# Substitutions in a minibinder against a plant cupin protein

The target is an (S)-ureidoglycine aminohydrolase cupin domain-containing protein from Mesangiospermae.

Target sequence: MASGSSNPDSMDTDPPGGLSIAVERNPPESRLQQLGVRSWPKWGCPPGKFPVKFDARQTCYLLKGKVRAHIKGSSECVEFGAGDLVVFPKGLSCTWDVVAAVDKYYKFDSS

Starting binder sequence: ESALAKLLKKFKRAMKKYMGDDEAAEIMLNYFVEKLKENLGDLDDFEAVIQFFENYMIGFAGVELELDFDQQ

Here is the predicted structure of the unmutated complex.
């Protein structure tokens, strides 16, 4: 019988493999205030399919919209929309299938 | 052809270069023009128009795009 062991020391936040999009659904206002989200610059786009490349890590918070992001070179599709806090890692290429027009706050990480 | 129209053609070319898709660039340019009009009531200040486009492309692309802002 194979003996299993848990690994409680690991946070299990960095799986091996390719780049992924992190989504935090509906974070509380206190978290948005801690991050300073509402002082970030704003951006938006219409419905459509747009290639997007991230040369730096971007964190954003969507006020409006619905997006299905198809990661380049992968069958992975990540959906996010209004009320979501989303992180795009540096180096990510994807196609945004924008189902409903986007309005968001965004910030690029300097590192 | 007006100076603004010439400038918008440059913006479309930059968007097309980034996306590699003429239809996507046209859709995005039309949206940008709507936002430009909403945020700049008077489009005579071409420095402000160019700055608005630069800021838009940073938020969209996360990269600095090559544009010739002085003259053609």
């Amino acid at each position: 019988m194979a003996s299993g062991s848990s690994n409680p020391d690991s946070m299990d936040t960095d799986p091996p493999g390719g780049l992924s999009i992190a989504v935090e659904r509906n974070p509380p206002e206190s978290r948005l205030q801690q991050l300073g989200v509402r002082s970030w610059p704003k951006w938006g786009c219409p419905p459509g399919k747009f290639p997007v490349k991230f040369d730096a890590r971007q964190t954003c918070y969507l006020l409006k919209g619905k997006v299905r992001a198809h990661i380049k070179g992968s069958s992975e599709c990540v959906e996010f929309g209004a009320g979501d806090l989303v992180v795009f890692p540096k180096g990510l290429s994807c196609t945004w299938d924008v189902v409903a027009a986007v309005d968001k706050y965004y910030k690029f990480d300097s590192s | 052809e007006s100076a603004l129209a010439k400038l918008l053609k440059k913006f479309k070319r930059a968007m097309k270069k980034y996306m590699g898709d003429d239809e996507a660039a046209e859709i995005m340019l039309n949206y940008f023009v709507e936002k430009l009009k909403e945020n700049l009531g008077d489009l005579d200040d071409f420095e402000a128009v160019i700055q608005f486009f630069e800021n838009y492309m940073i938020g969209f692309a996360g990269v600095e795009l090559e544009l010739d802002f002085d003259q053609q």

All structures and binding outcomes here are computer predictions, not measurements.

## p.Tyr31Glu and p.Ile58Leu

True or false: with p.Tyr31Glu and p.Ile58Leu, the binder is no longer predicted to bind as well as the starting design.

True; it fares far worse, so the start remains the running best. Binder Tyr31, in helix 2, lies against target Gly44, Cys45 and Pro46, while binder Ile58, in helix 3, meets target Phe108. The variant cannot be placed reliably. Charged glutamate may be a poor replacement for a ring on this uncharged patch.

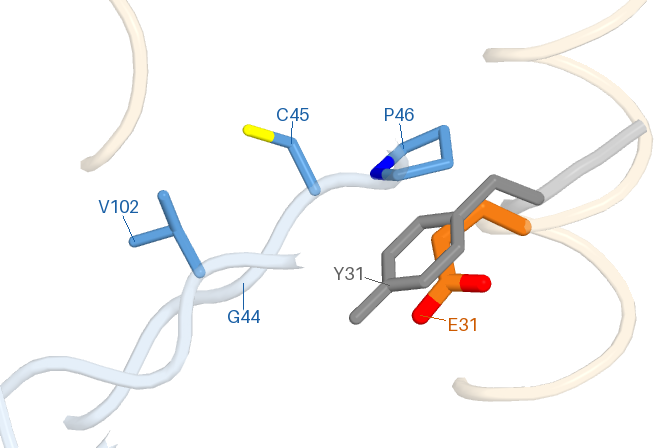
Binder p.Tyr31Glu, old side chain gray and new orange, with target Gly44, Cys45, Pro46 and Val102 in blue. Only one of the repeated predictions is pictured each time, with dashes for its possible hydrogen bonds; the text counts only contacts that most of the models share.

## p.Glu54Lys, p.Asn55Asp, p.Ile58Tyr and p.Ala61Ser

True or false: this design is expected to bind less tightly than the running best.

False; predicted binding is tighter, and all four helix 3 substitutions carry forward. Where alanine only grazes target Lys53, binder Ser61 hydrogen-bonds to that residue's backbone and makes a backbone-to-backbone bond with target Asp55. Binder Tyr58 keeps the contact with target Phe108, while binder positions 54 and 55 make little or none. The new bonds plausibly help, though no substitution is isolated.

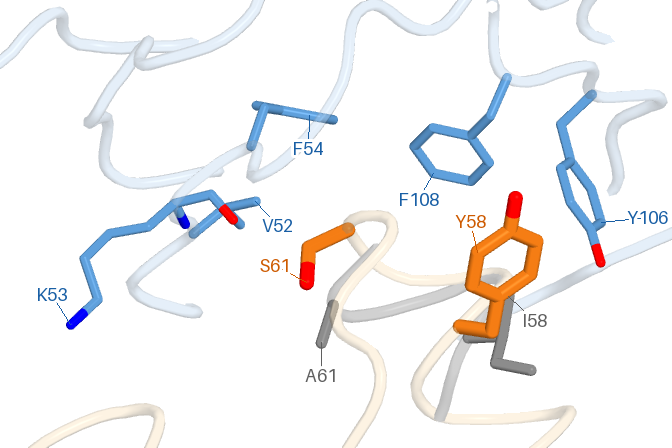
Binder p.Ala61Ser and p.Ile58Tyr with target Lys53, Phe54, Tyr106 and Phe108.

## p.Met19Arg, p.Ile27Leu, p.Tyr31Leu and p.Gly59Ala

Would you keep this design or drop it?

Drop it; predicted binding suffers greatly, and no trustworthy complex emerges. In the running best, binder Met19 meets target Pro51, binder Ile27 meets target Phe50, and binder Tyr31 covers target Gly44 to Pro46. Binder Gly59 sits close to target Trp43 and Tyr106. With all three helices altered, the cause stays open.

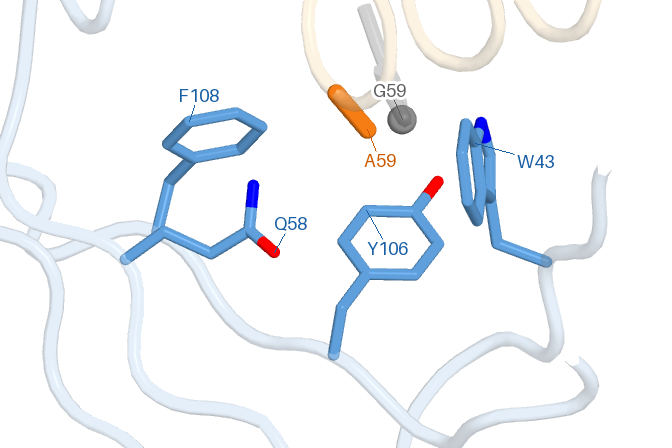
Binder p.Gly59Ala with target Trp43, Gln58, Tyr106 and Phe108.

## p.Tyr56Gln and p.Leu67Ile

Does this pair improve predicted binding, or is it a liability?

It is a liability. Binder Tyr56, in helix 3, rests against target Trp43 and hydrogen-bonds to the backbone of target Gly44. Glutamine loses both interactions, keeping only its backbone bond to Trp43, and new contacts elsewhere apparently fail to compensate. Binder loop position 67 has no stable target contact either way.

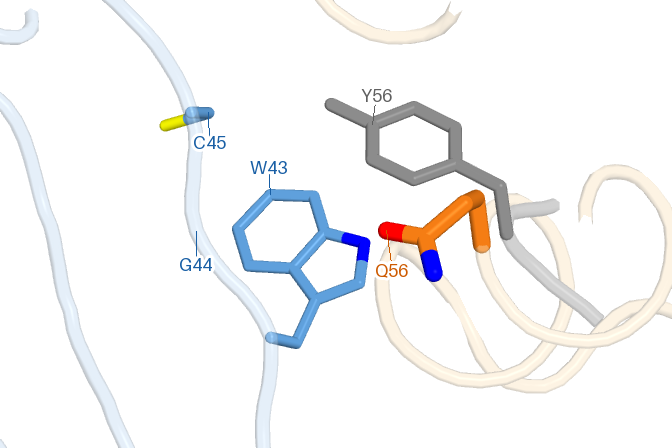
Binder p.Tyr56Gln with target Trp43, Gly44 and Cys45.

## p.Met19Leu and p.Tyr56Gln

What do you predict these substitutions do to target engagement?

Engagement is predicted to be much weaker. Binder Leu19 preserves methionine's contact with target Pro51, but binder Gln56 again gives up the ring against target Trp43 and the bond to target Gly44. That loss is the likelier cause, although it does not explain why this drop is larger.

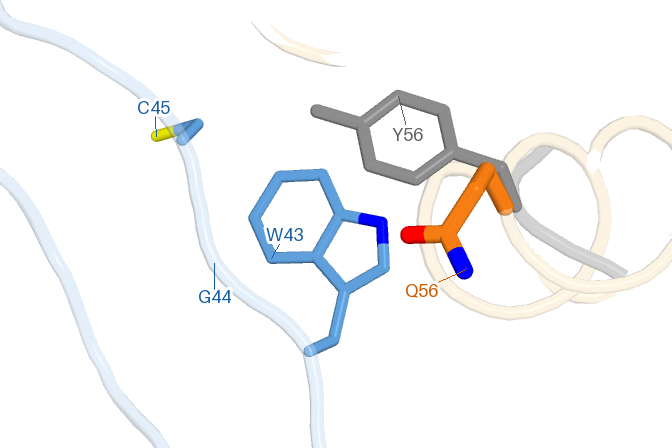
Binder p.Tyr56Gln beside target Trp43, Gly44 and Cys45.

## p.Tyr58Gln, p.Gly59Tyr, p.Phe60Leu and p.Ser61Leu

Is this design predicted to improve on the running best?

No, it is a large step backward, with no reliable placement. It replaces binder Tyr58, which meets target Phe108, binder Phe60, which meets target Trp43 and Val52, and the binder's hydrogen-bonding Ser61. Losing those rings while crowding tyrosine into a glycine site may spoil the fit of helix 3.

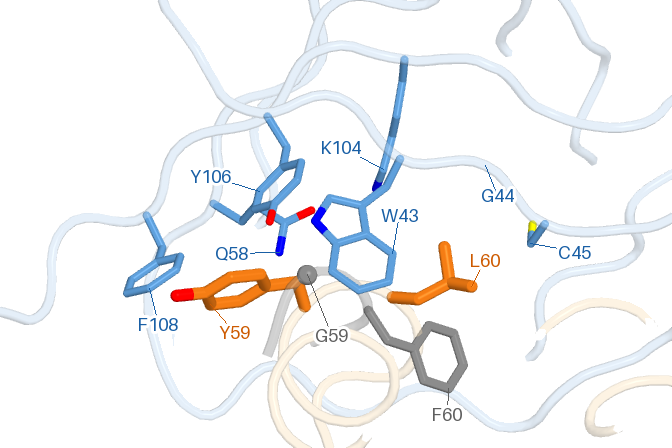
Binder p.Gly59Tyr and p.Phe60Leu with target Trp43, Gln58, Tyr106 and Phe108.

## p.Ile27Trp, p.Tyr58Val, p.Gly62Trp and p.Val63His

True or false: with these substitutions, modelled binding no longer matches the running best.

True; it falls far short, and the binder shifts. Binder Ile27 contacts target Phe50, whereas tryptophan lies against target Gly44 to Pro46 and Ala101. Binder Val58 still reaches target Phe108, and the binder's new loop residues Trp62 and His63 make little or no contact. Added bulk may drive the shift, which also separates binder Met28 from target Phe50.

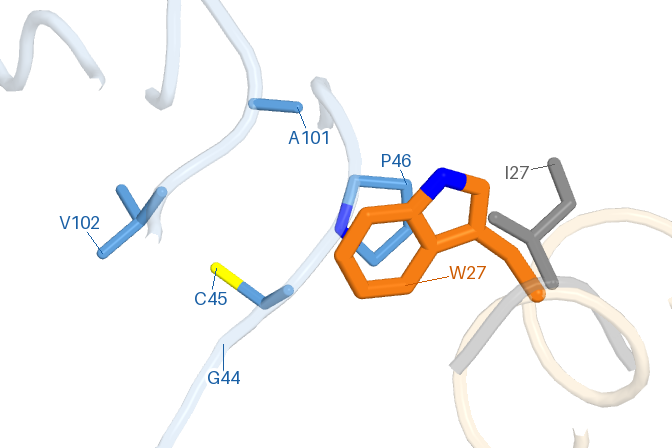
Binder p.Ile27Trp with target Gly44, Cys45, Pro46 and Ala101, the old binder overlaid on the new pose.

## p.Tyr31Met and p.Gly62Tyr

True or false: this design is predicted to bind less tightly than the running best.

True, by a wide margin, and its position on the target is uncertain. Flexible methionine may not cover target Gly44 to Pro46 as the flat ring of binder Tyr31 does. Alternatively, tyrosine may crowd the loop where binder Gly62 skims target Asp55 and Phe108.

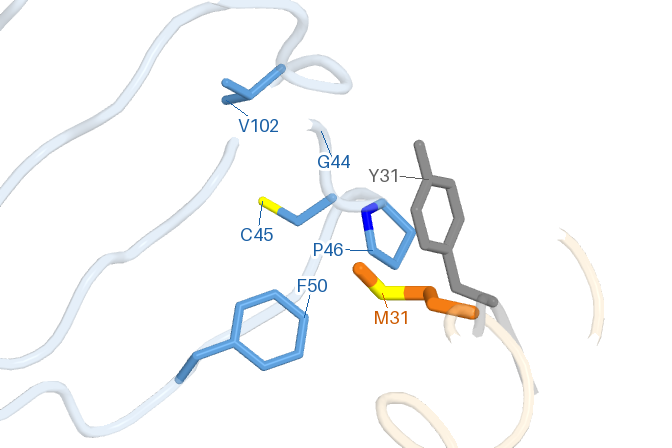
Binder p.Tyr31Met, overlaid on the earlier pose, with target Gly44, Cys45, Pro46 and Phe50.

## p.Ile27Met and p.Tyr31Gln

Would you keep this pair or drop it?

Drop it; expected binding falls sharply, leaving no dependable pose. Both substitutions alter helix 2, where binder Ile27 meets target Phe50 and binder Tyr31 meets target Gly44 to Pro46. Glutamate, leucine, methionine and glutamine at binder position 31 all accompany large losses. This suggests that the ring matters, though it is never changed alone.

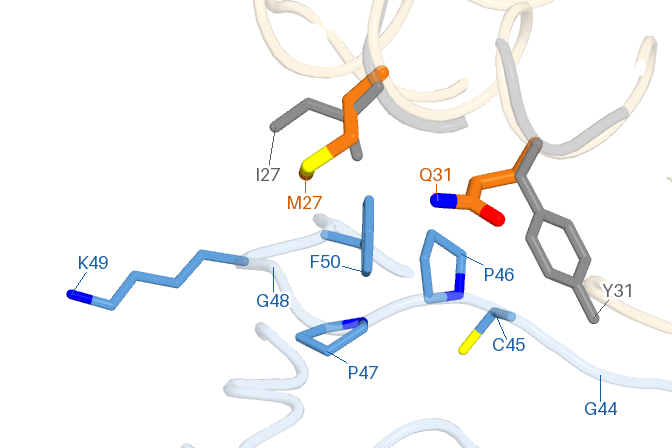
Binder p.Tyr31Gln and p.Ile27Met, overlaid on the earlier pose, with target Gly44 through Phe50.

## p.Lys6Arg and p.Tyr56Phe

Do these substitutions improve predicted binding, or are they a liability?

Neither; they are about neutral, and the running best stands. Binder Phe56 keeps the ring contact and backbone bond with target Trp43 but, lacking a hydroxyl, loses the bond to target Gly44. Binder position 6 makes no lasting contact. Set beside the glutamine designs, this suggests that the ring matters more than the hydroxyl.

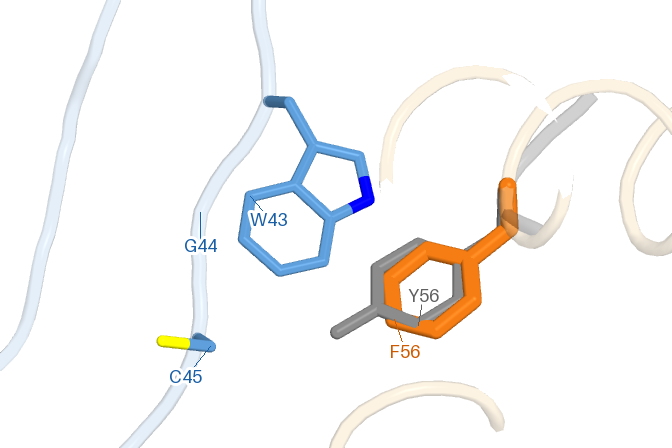
Binder p.Tyr56Phe with target Trp43, Gly44 and Cys45.

## p.Tyr58Val and p.Gly59Val

What consequence do you predict for target engagement?

Computed engagement is weaker. Binder Val58 still touches target Phe108, and binder Val59 turns glycine's glancing contacts into packing against target Trp43 and Tyr106, with a backbone bond to target Gln58. The contacts do not explain the loss. Valine's poor fit to helices, or the missing ring, might.

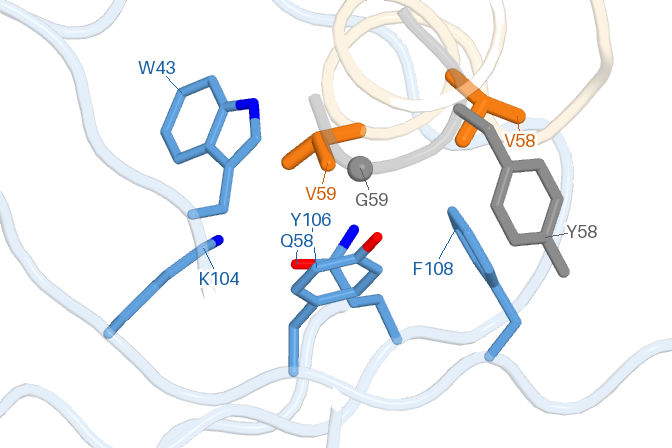
Binder p.Gly59Val and p.Tyr58Val with target Trp43, Gln58, Tyr106 and Phe108.

## p.Tyr18Glu and p.Met19Leu

Would you expect this design to improve on the running best?

Yes, predicted binding improves, and both helix 1 substitutions carry forward. Yet binder Glu18 loses tyrosine's hydrogen bond to the backbone of target Lys53, and binder Leu19 only brushes target Phe50 and Pro51, where methionine rests against the proline. These contacts do not account for the gain.

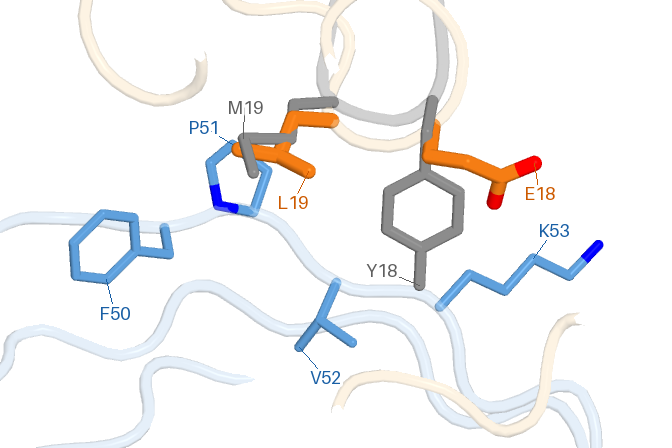
Binder p.Tyr18Glu and p.Met19Leu with target Phe50, Pro51, Val52 and Lys53.

## p.Ala24Ser and p.Ile27Met

True or false: with this pair, the binder is no longer expected to bind as well as the running best.

True; predicted binding is far poorer. Binder Ile27 sits against target Pro46 and Phe50, whereas methionine merely grazes the target loop from Pro46 to Gly48. Binder Ser24 keeps alanine's contact with target Phe50 but brings a polar group to it. Either change could weaken this hydrophobic patch.

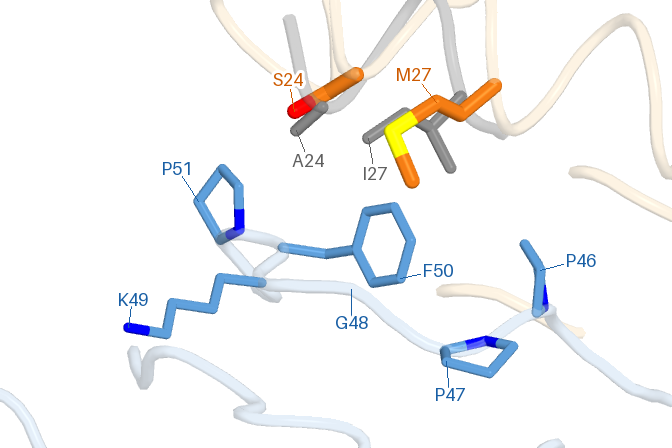
Binder p.Ile27Met and p.Ala24Ser with target Pro46 through Pro51.

## p.Asp21Ala and p.Tyr58Gln

True or false: this design is modelled to bind less tightly than the running best.

True, and the loss is large. Binder Gln58 hardly reaches target Phe108, against which tyrosine lies, and binder Ala21 loses aspartate's contact with target Pro51. The backbone bond from binder Gly59 to target Gln58 also disappears. Polar glutamine is probably a poor partner for Phe108, though either substitution may contribute.

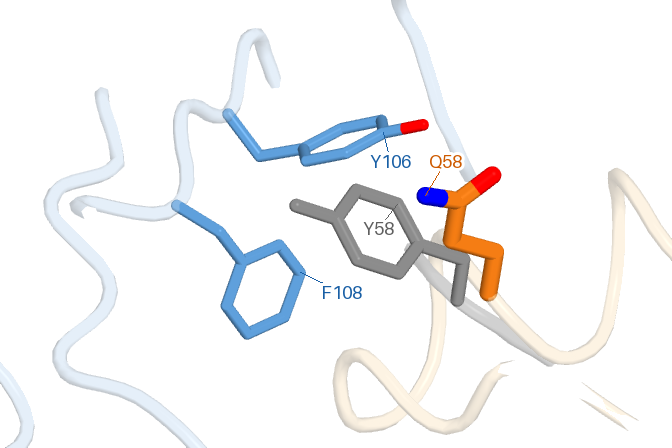
Binder p.Tyr58Gln with target Tyr106 and Phe108.

## p.Lys16Glu and p.Leu19Met

Would you keep these substitutions or drop them?

Keep them; predicted binding improves, making this the running best. Restored binder Met19 settles against target Pro51, which leucine only brushes. Binder position 16 has no stable contact before or after, although a charge reversal can act at a distance. Neither substitution can take sole credit.

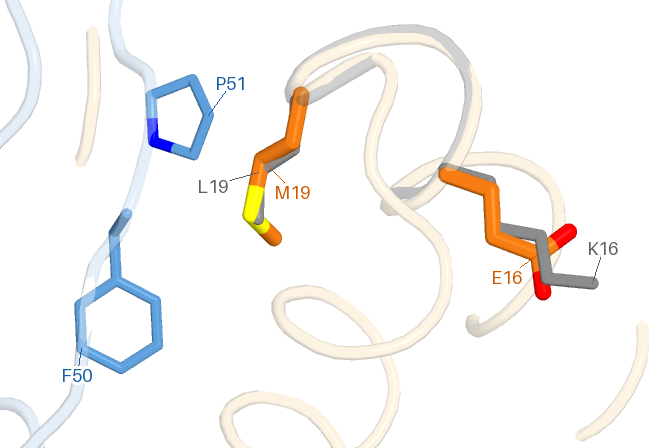
Binder p.Leu19Met and p.Lys16Glu with target Phe50 and Pro51.

## p.Met19Leu and p.Asp68Ser

Is this pair a benefit or a liability for predicted binding?

Neither; it is roughly neutral and is not carried forward. Binder Leu19 again loosens the contact with target Pro51, while binder loop position 68 stays out of the interface. Methionine thus seems dispensable, hinting that p.Lys16Glu contributes to the preceding gain.

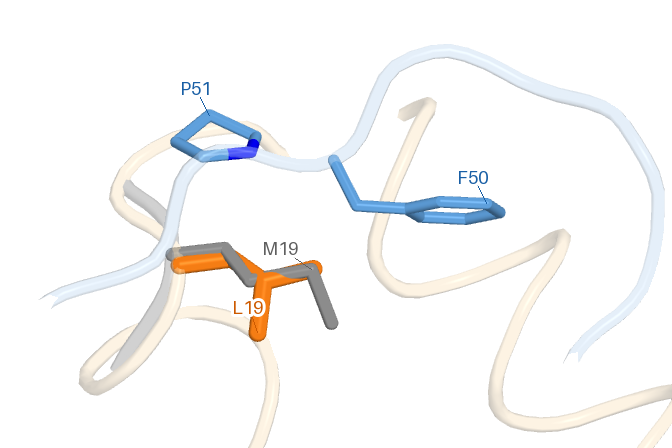
Binder p.Met19Leu with target Phe50 and Pro51.

## p.Asp21Ser and p.Glu64Lys

How do you predict target engagement responds to these loop substitutions?

Predicted engagement hardly changes, so the running best stays. Binder Ser21 loses aspartate's contact with target Pro51, and binder position 64 has no steady partner either way. That contact appears expendable, pointing to p.Tyr58Gln as the likelier culprit in its earlier pairing with p.Asp21Ala.

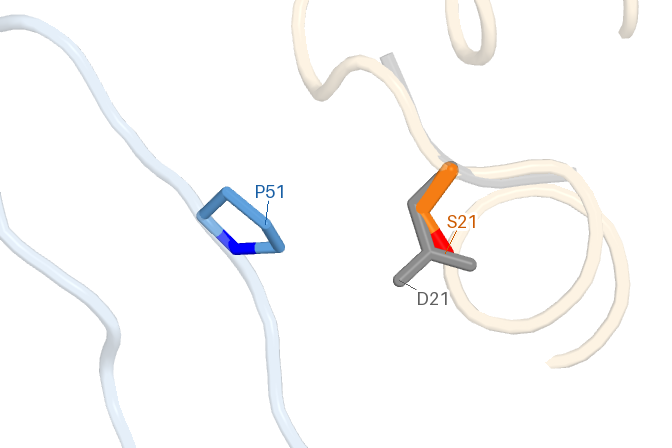
Binder p.Asp21Ser with target Pro51.

## p.Phe46Leu and p.Tyr56Gln

Is this design a predicted improvement on the running best?

No, it is a long step backward. Binder Gln56 keeps its backbone bond to target Trp43 but once more loses the packing there and the bond to target Gly44. Binder position 46 makes no lasting target contact, though leucine could affect the binder's own fold.

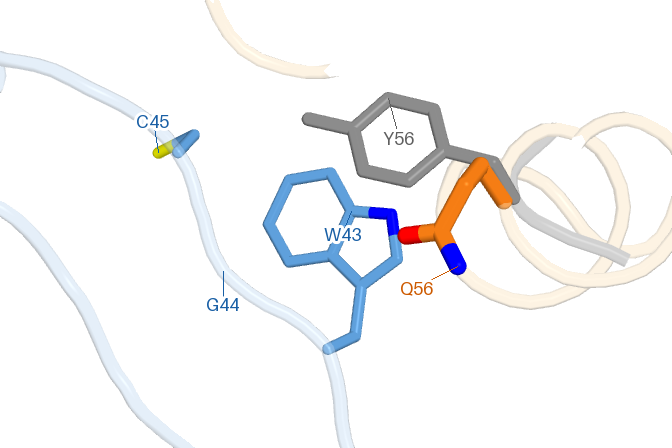
Binder p.Tyr56Gln near target Trp43, Gly44 and Cys45.

## p.Asp21Lys, p.Ala24Leu, p.Ile27Leu and p.Gly62Ala

True or false: with these substitutions, predicted binding no longer equals the running best.

True; it is far weaker. Binder Leu27 meets target Pro46 instead of Phe50, while binder Leu24 presses on that phenylalanine, which alanine only skims. Binder Lys21 loses target Pro51, binder Ala62 gains closer contact with target Phe108, and binder Gly59 loses its bond to target Gln58. Enlarging small residues may disturb the fit, as may reshaping isoleucine.

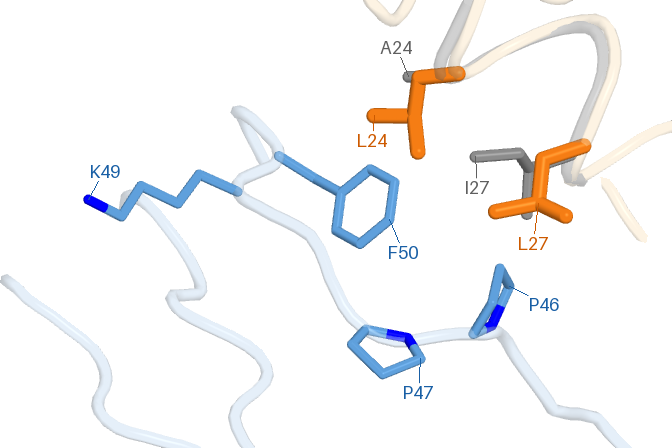
Binder p.Ile27Leu and p.Ala24Leu with target Pro46, Pro47, Lys49 and Phe50, the old binder overlaid on the new pose.

## What the predictions favor

The overall best design carries p.Lys16Glu, p.Tyr18Glu, p.Glu54Lys, p.Asn55Asp, p.Ile58Tyr and p.Ala61Ser. It is predicted to bind far better than the start, with a confidently modelled interface.

Final sequence: ESALAKLLKKFKRAMEKEMGDDEAAEIMLNYFVEKLKENLGDLDDFEAVIQFFKDYMYGFSGVELELDFDQQ

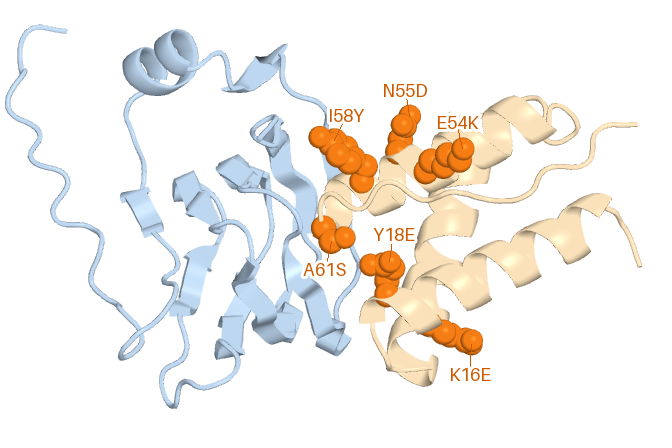
The final complex, target pale blue and binder pale orange, with side chains that differ from the start as orange spheres.

The predictions favor an aromatic, hydrophobic binder face: Tyr31 over target Gly44 to Pro46, tyrosine or phenylalanine at position 56 against target Trp43, and Tyr58 against target Phe108. Binder Ile27, Met28 and Phe60 gather around target Phe50. Alongside them, small binder residues Gly59 and Ser61 make backbone hydrogen bonds to target Gln58 and Asp55.

At the binder's edge, glutamates at 16 and 18 are favored together, for reasons the contacts do not reveal, while position 19 tolerates leucine and 21 serine. Because substitutions come in groups, each preference is an inference. The predictions disfavor designs that remove the binder's rings at 31, 56, 58 or 60, replace its Ile27, or enlarge its Ala24, Gly59 or Gly62, even when new contacts appear.